The binder covers an exposed strand and a neighboring helix on its target, an Lrp/AsnC family transcriptional regulator from Neokomagataea. This surface mixes methionines and tyrosines with polar and charged residues.

The target sequence is: MSEKLDHIDREIVRILQKQGTPSQRELAERVGLSQNACWRRLHALRNQGVICRDTVRLDPKALGLELTVFVLVRTRHHAREWFETFRNVVMAIPNIVDFFRIAGEYDYLMKVVARDMKDFDRVYQQIIGRVELDAITSYMTMETFADNRDLPV

The starting binder, a 76-residue minibinder, is: SNNSPGVVAVFKQDGDGRFEVEIPPEFLKQLEENMPKETVERLESLMRRANEEQSREIAIEFMELALELGREIAAA

A model of the two together, with the target as the first chain:
């Protein structure tokens, strides 16, 4: 694992999670560093993988993605070949925005975003049409109170 | 207070392709408190028919109505 973050590193990443495009000068001023010192810390954070990539955060509602469904999957198949097929199917579907292996009655959890129920049904059929699954349980949600919040630093 | 439900419908399907749709109990309580009796009965009828007939079309109709009603409760 990477080195422990100090106070300044923590302040840098707090700022970046909220404003991903500050100028180097703006960021350096806010954390009390020279521009060169700030650049070196950013370089280290990227090399360590603490900062994995630069992206933007989008509002799903503004894109018309107003339905979120949590899909739990159970399989009786535990071979590597089956998993590789399943993973490839999941990774090819952009509507599946989170994918986890879990413990318990179900083996996997997916978060699916869709425009409406017909759009979700299309995604659902892509999943079940390509792999054999033992059980699938889908929870239709209607309201998102918090999603993809900043990580605690 | 929490006036809106988190989950408005559950769709379960097994490996044989047989499915079941459900109204979560907490959502049913909110429906009974906030919607006309005939509206709640319509949703329950869709649920029963979807399950008995194993009709995916009726199940989708059920889930669409559940979502619509949940959004109406949240908007009030």
């Amino acid at each position: 694992m990477s080195e422990k973050l100090d106070h300044i590193d923590r302040e840098i990443v707090r700022i970046l999670q909220k404003q991903g495009t500050p100028s180097q000068r703006e960021l350096a001023e806010r954390v009390g560093l020279s521009q060169n010192a700030c650049w070196r810390r950013l370089h280290a954070l990227r090399n360590q993988g603490v900062i994995c990539r630069d992206t933007v955060r989008l509002d799903p509602k503004a894109l018309g993605l107003e339905l979120t469904v949590f899909v739990l999957v159970r399989t009786r198949h535990h071979a590597r070949e089956w998993f590789e097929t399943f993973r490839n199917v999941v990774m090819a579907i952009p509507n599946i925005v989170d994918f986890f292996r879990i413990a318990g009655e179900y083996d996997y959890l997916m978060k699916v975003v869709a425009r409406d129920m017909k759009d979700f049904d299309r995604v659902y059929q892509q999943i079940i049409g390509r792999v054999e699954l033992d059980a699938i349980t889908s929870y239709m949600t209607m309201e998102t109170f918090a999603d993809n919040r900043d990580l605690p630093v | 207070s929490n006036n809106s439900p988190g989950v408005v419908a559950v769709f379960k399907q097994d490996g044989d392709g047989r499915f079941e749709v459900e109204i979560p109990p907490e959502f049913l309580k909110q429906l009974e408190e906030n919607m006309p009796k005939e509206t709640v009965e319509r949703l329950e009828s869709l649920m029963r028919r979807a399950n008995e007939e194993q009709s995916r079309e009726i199940a989708i109709e059920f889930m669409e109505l559940a979502l619509e009603l949940g959004r109406e409760i949240a908007a009030a």

All structures and outcomes here are computed predictions, and none has been tested experimentally.

At the start, the binder's first strand and its flanking loops form backbone hydrogen bonds along the target from D134 to M142. The binder's third helix lies across target M117 and D121 and reaches target E66 and L67. Each new design is made from the working design, meaning the best so far, and compared with it. Changes are always to binder residues.

What does E64->I do in the third helix? Predicted binding stays about the same, and the change is not kept. Glutamate and isoleucine both rest against target M117, so a more hydrophobic side chain seems to add little here.

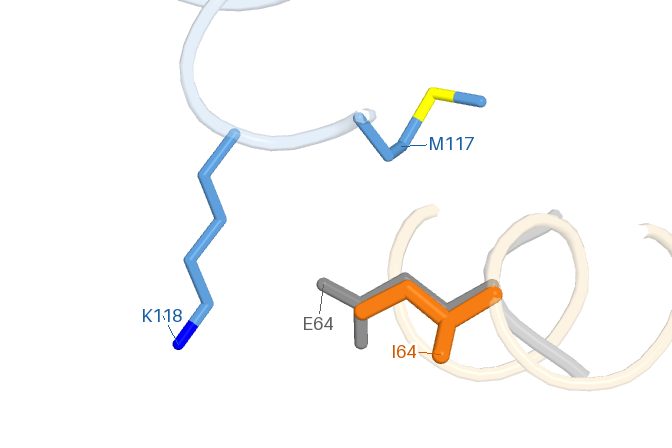
E64->I is shown with the old side chain in gray, the new one in orange, and target M117 and K118 in blue. These views use one predicted model apiece and draw its polar contacts as dashes; the text follows the consensus of the predictions, so the two can differ.

How does the binder fare with G6->D, in the loop before the first strand, and M63->L, in the third helix? The pair is predicted to impair binding. G6 forms a backbone hydrogen bond with target M142, and M63 lies against target M117 and M140. The new design cannot be placed reliably on the target. Losing glycine's backbone freedom or methionine's flexible reach could each be responsible.

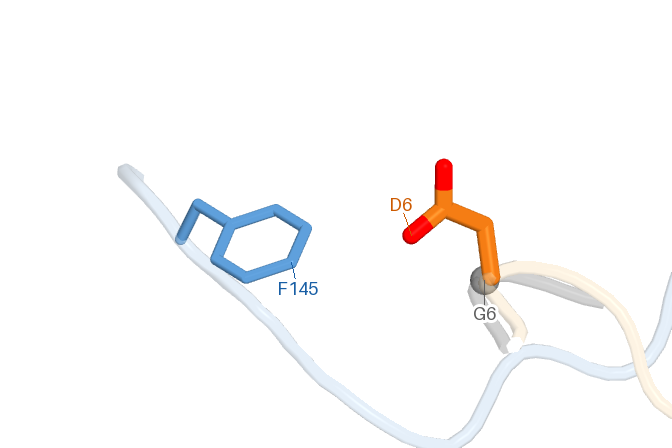
G6->D is shown with target F145.

What comes of P5->R in that same loop? There is no appreciable change in predicted binding, so proline stays. P5 only grazes target M142, whereas arginine settles against it. A closer contact does not necessarily make a better design.

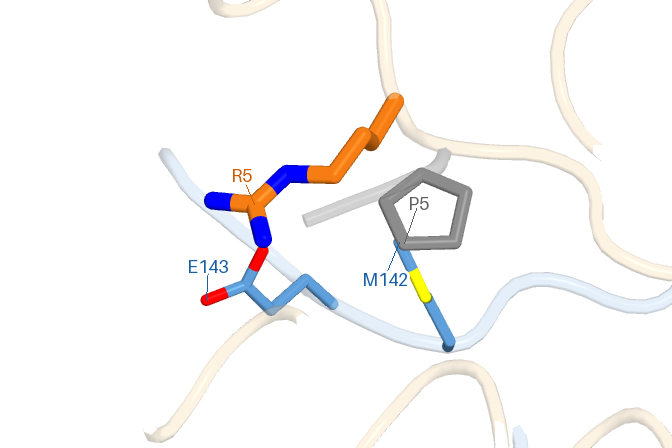
P5->R appears beside target M142 and E143.

How does F11->W in the first strand turn out? It is computed to be unfavorable. F11 sits against target Y124 while its backbone pairs with target S138. With tryptophan, no dependable binding arrangement emerges, which suggests that the larger double ring is hard to fit between the target's strand and helix.

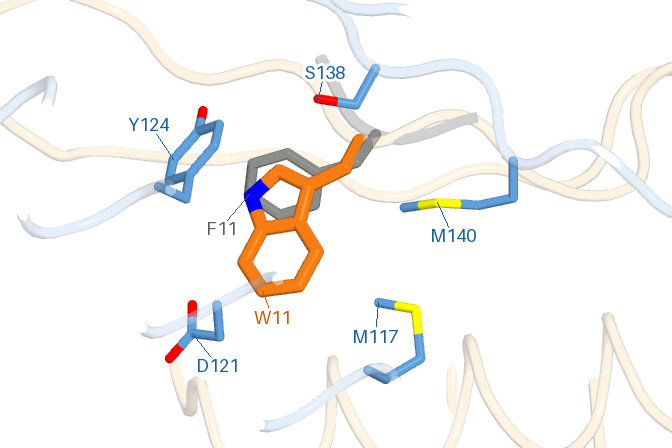
F11->W is drawn among target M117, D121, Y124, S138 and M140.

What happens when the first strand takes V10->T and D14->K? The result is a predicted loss. Threonine keeps valine's contact with target Y139, but brings a hydroxyl to a nonpolar contact. D14 only brushes target D134 and A135, while lysine puts a positive charge near target R74, where repulsion is plausible. Either change could explain the loss, which comes despite a new contact between binder A74 and target E143.

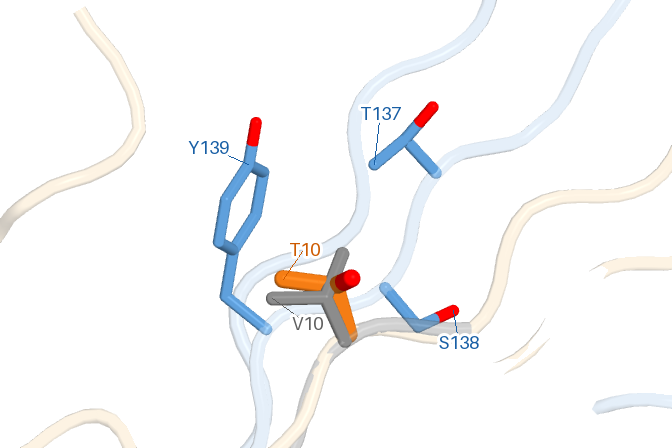
V10->T is shown with target T137, S138 and Y139.

What about A9->G with V10->A, also in the first strand? Together they are predicted to impair binding. Glycine preserves the backbone hydrogen bond to target M140 but gives up alanine's packing there, and A10 still touches target Y139. Binder L67 loses contact with target M142, while binder A74 gains contact with target E143. Thinner packing and a more flexible strand are likely costs, though the changes cannot be judged separately.

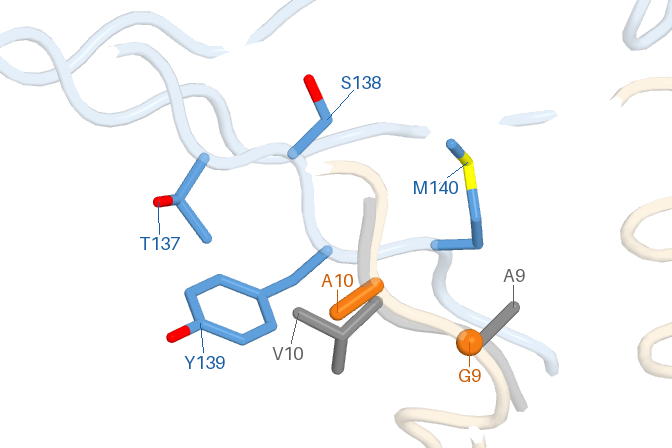
A9->G and V10->A appear with target T137, S138, Y139 and M140.

How do F11->K in the first strand and R56->W in the third helix work together? This design is computed to be unfavorable. It replaces both the ring that meets target Y124 and the arginine that forms a salt bridge with target D121, and its position on the target becomes uncertain. Burying a lysine could be costly, but this design alone cannot assign the blame.

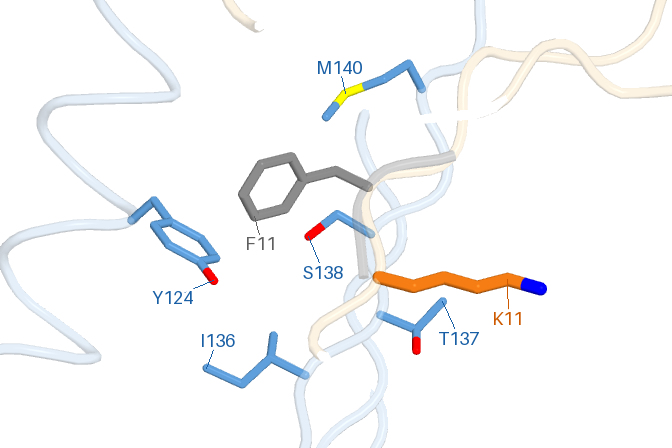
F11->K is laid onto the earlier design's pose, with target Y124, S138 and M140 nearby.

What follows from K12->L in the first strand and G15->N in the loop after it? The outcome is a predicted loss. Leucine meets target T137 as lysine does, and asparagine keeps the backbone hydrogen bond to target D134 while adding packing there. Farther away, binder A9 loses its packing against target M140, and binder L67 against target M142. The interface may shift in a way that outweighs the added contact.

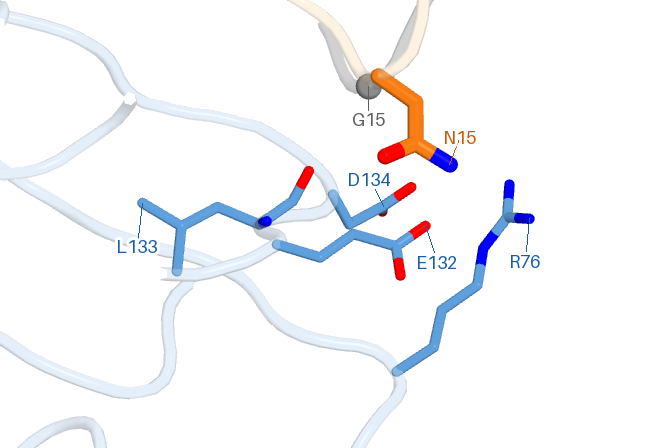
G15->N is drawn with target R76, E132, L133 and D134.

What is the effect of F11->L in the first strand with Q30->L in the first helix? The pair is predicted to improve binding, and both changes enter the working design. L11 retains the contact with target Y124 and the backbone bond to target S138, and also reaches target M140. Leucine may fit this hydrophobic space better than a rigid ring. Position 30 has no consistent target contact before or after, although an effect through the binder's own fold remains possible.

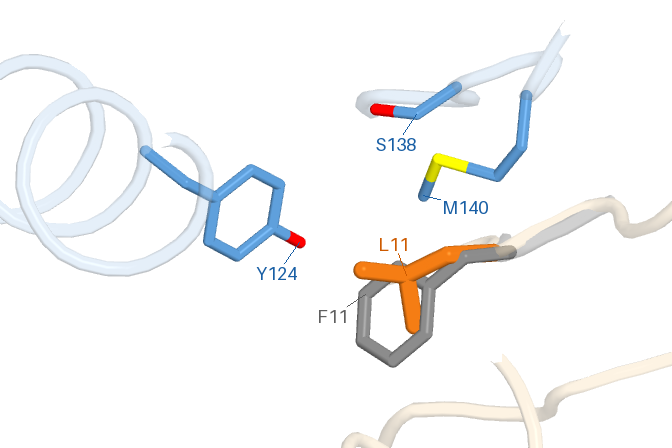
F11->L is shown with target Y124, S138 and M140.

How does the first strand respond to V10->Y? The predicted loss is large. Valine lies against target Y139, but with tyrosine the binder has no reliable placement. Valine's compact, branched shape favors strands, and a bulky ring may crowd the target's tyrosine. The earlier threonine and alanine designs are consistent with a preference for valine, though each carries a second change.

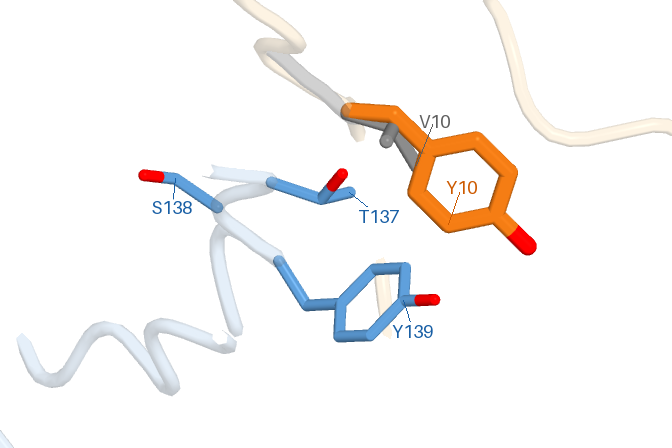
V10->Y appears with target T137, S138 and Y139.

What does R56->W do by itself in the third helix? It brings a predicted gain and joins the working design. Arginine forms a salt bridge with target D121 and leans on target Q125. Tryptophan instead hydrogen bonds to target D121 and packs against both it and target Y124, so its advantage may be a hydrogen bond donor built into a broad ring. Binder L67 also gains contact with target L67, while binder Q13 stops packing against target Y124. This points to lysine as the likelier problem in the earlier pairing with F11->K, although the background differs.

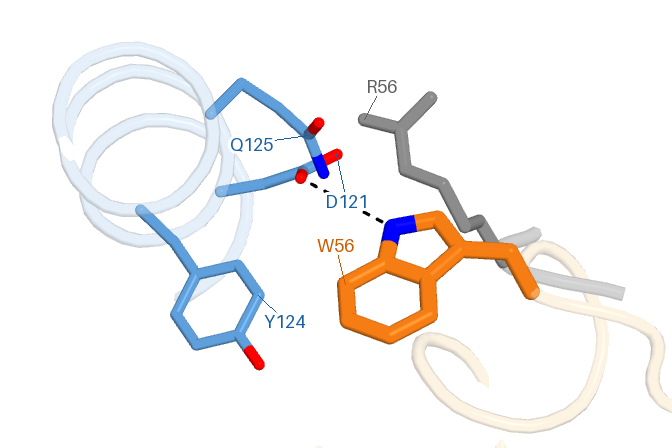
R56->W is drawn beside target D121, Y124 and Q125.

Where do S55->D, in the loop before the third helix, and L67->V, within that helix, lead? They are computed to be favorable, and both are carried forward. Binder L67 touches target L67 and M117, whereas valine touches only target L67, and binder R71 now packs against target E66. Position 55 makes no lasting target contact in either form. The smaller valine may let the helix settle, or aspartate may stabilize the start of the helix, but neither effect is isolated.

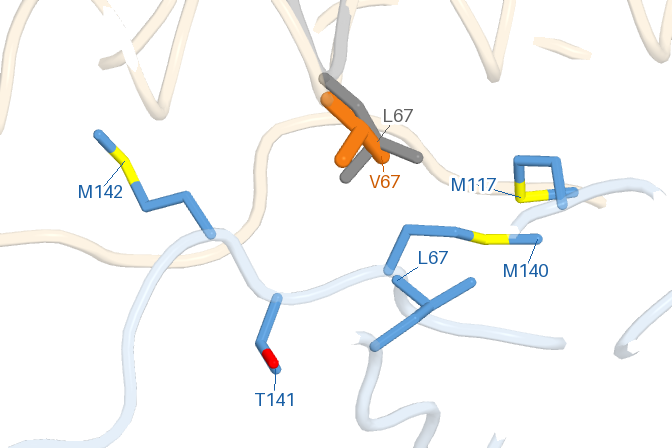
Binder L67->V is shown with target L67, M117, M140 and M142.

How does W56->H in the third helix compare? It is predicted to impair binding. Histidine keeps the hydrogen bond and packing with target D121 and adds a hydrogen bond to target Q125, but lacks tryptophan's contact with target Y124. Binder Q13 regains packing on that tyrosine, while binder V67 and R71 lose theirs on target L67 and E66, respectively. The larger ring appears to be worth more than the added polar bond.

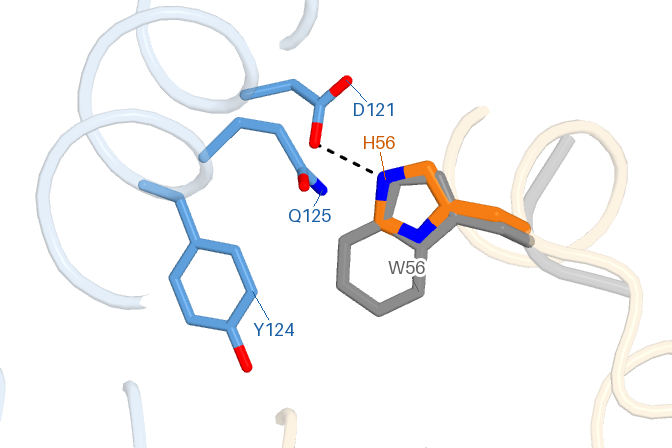
W56->H appears with target D121, Y124 and Q125.

What if the third helix takes W56->Q and R71->K? This combination gives a predicted loss. Glutamine merely skims target Q125, giving up tryptophan's contacts with target D121 and Y124. Lysine keeps arginine's hydrogen bond to the backbone of target E66 and trades packing there for a salt bridge. Losing the tryptophan is a plausible cause, given the histidine result, but lysine's own effect is unknown.

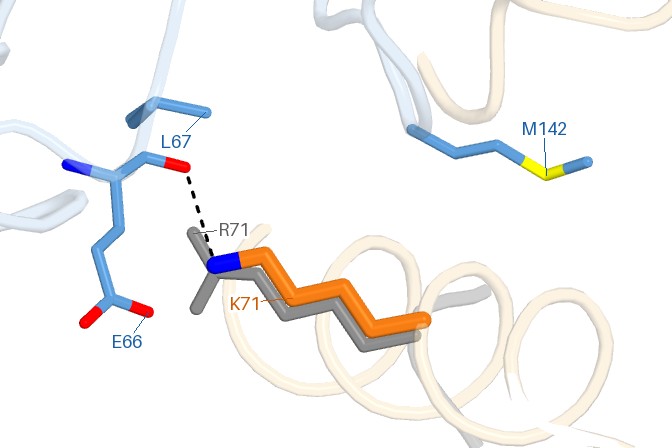
R71->K is drawn with target E66, L67 and M142.

Does S4->G matter in the loop near the binder's N terminus? It is computed to be roughly neutral, and serine is retained. Serine lightly brushes target M142 and F145, and glycine brushes only the methionine, so there seems to be little interaction to lose.

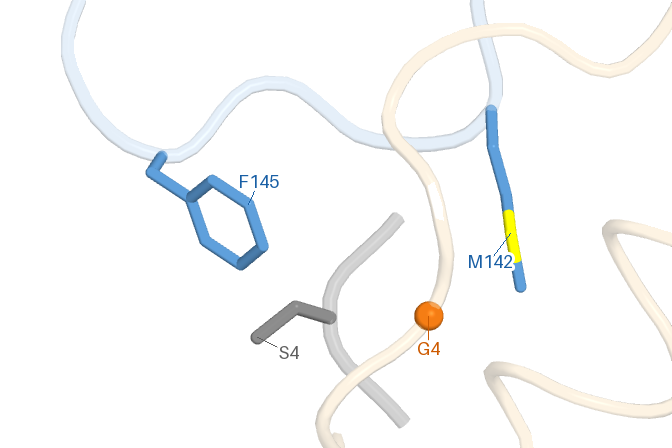
S4->G is shown near target M142 and F145.

What do V8->F and D14->R do at opposite ends of the first strand? They are computed to be unfavorable. Phenylalanine keeps the backbone bond to target M140 and the contact with target M142, but its other packing moves from target M140 to T141. Binder V67 also loses touch with target L67. Arginine, like aspartate, hardly meets target D134 and A135. Crowding by the ring is a reasonable guess, although both designs with a positive residue at position 14 fare worse.

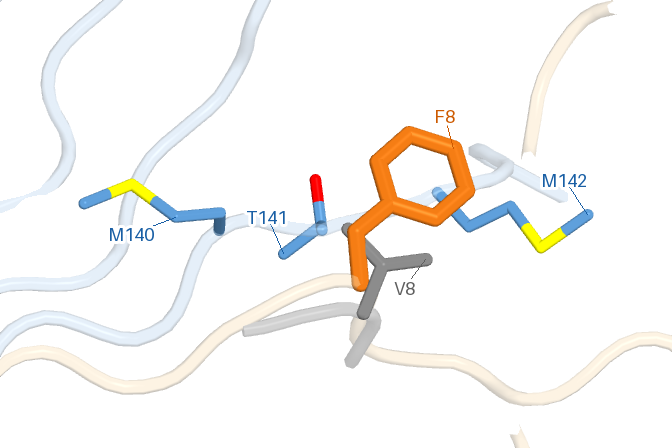
V8->F appears with target M140, T141 and M142.

The best design overall carries F11->L, Q30->L, S55->D, R56->W and L67->V. It shows a large predicted gain over the start, and its interface is modelled with confidence.

Its sequence is: SNNSPGVVAVLKQDGDGRFEVEIPPEFLKLLEENMPKETVERLESLMRRANEEQDWEIAIEFMELAVELGREIAAA

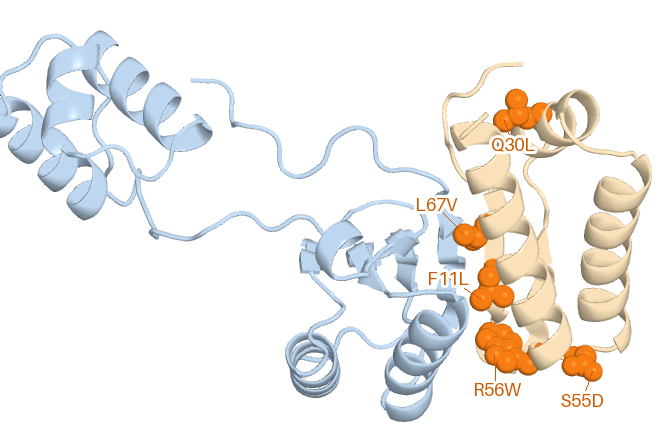
The whole final complex is shown with the target in pale blue, the binder in pale orange, and side chains that differ from the start as orange spheres.

Against this target, the predictions favor a binder strand and flanking loops whose backbone pairs with target D134, I136, S138, M140 and M142. Modest hydrophobic side chains suit that strand: binder V8 and A9 against target M140, binder V10 against target Y139, and binder L11 between target Y124 and M140. Designs with larger aromatic rings at binder positions 8, 10 or 11 all show predicted losses. So do those that replace binder G6 or G15, trim positions 9 and 10, or put a positive charge at 11 or 14, though this evidence comes from paired changes.

On the binder's third helix, the predictions favor tryptophan at position 56, where it can both hydrogen bond to target D121 and lie against target Y124. Smaller polar replacements there are best avoided. Binder I60 and M63 supply nonpolar cover for target M117, binder V67 (favored together with D55) meets target L67, and binder R71 bonds to the backbone of target E66. The changes tried at binder positions 4, 5 and 64 make little predicted difference. Above all, the predictions favor a closely paired strand with compact hydrophobic side chains, alongside a helix that brings a broad, hydrogen-bonding ring to target D121 and Y124.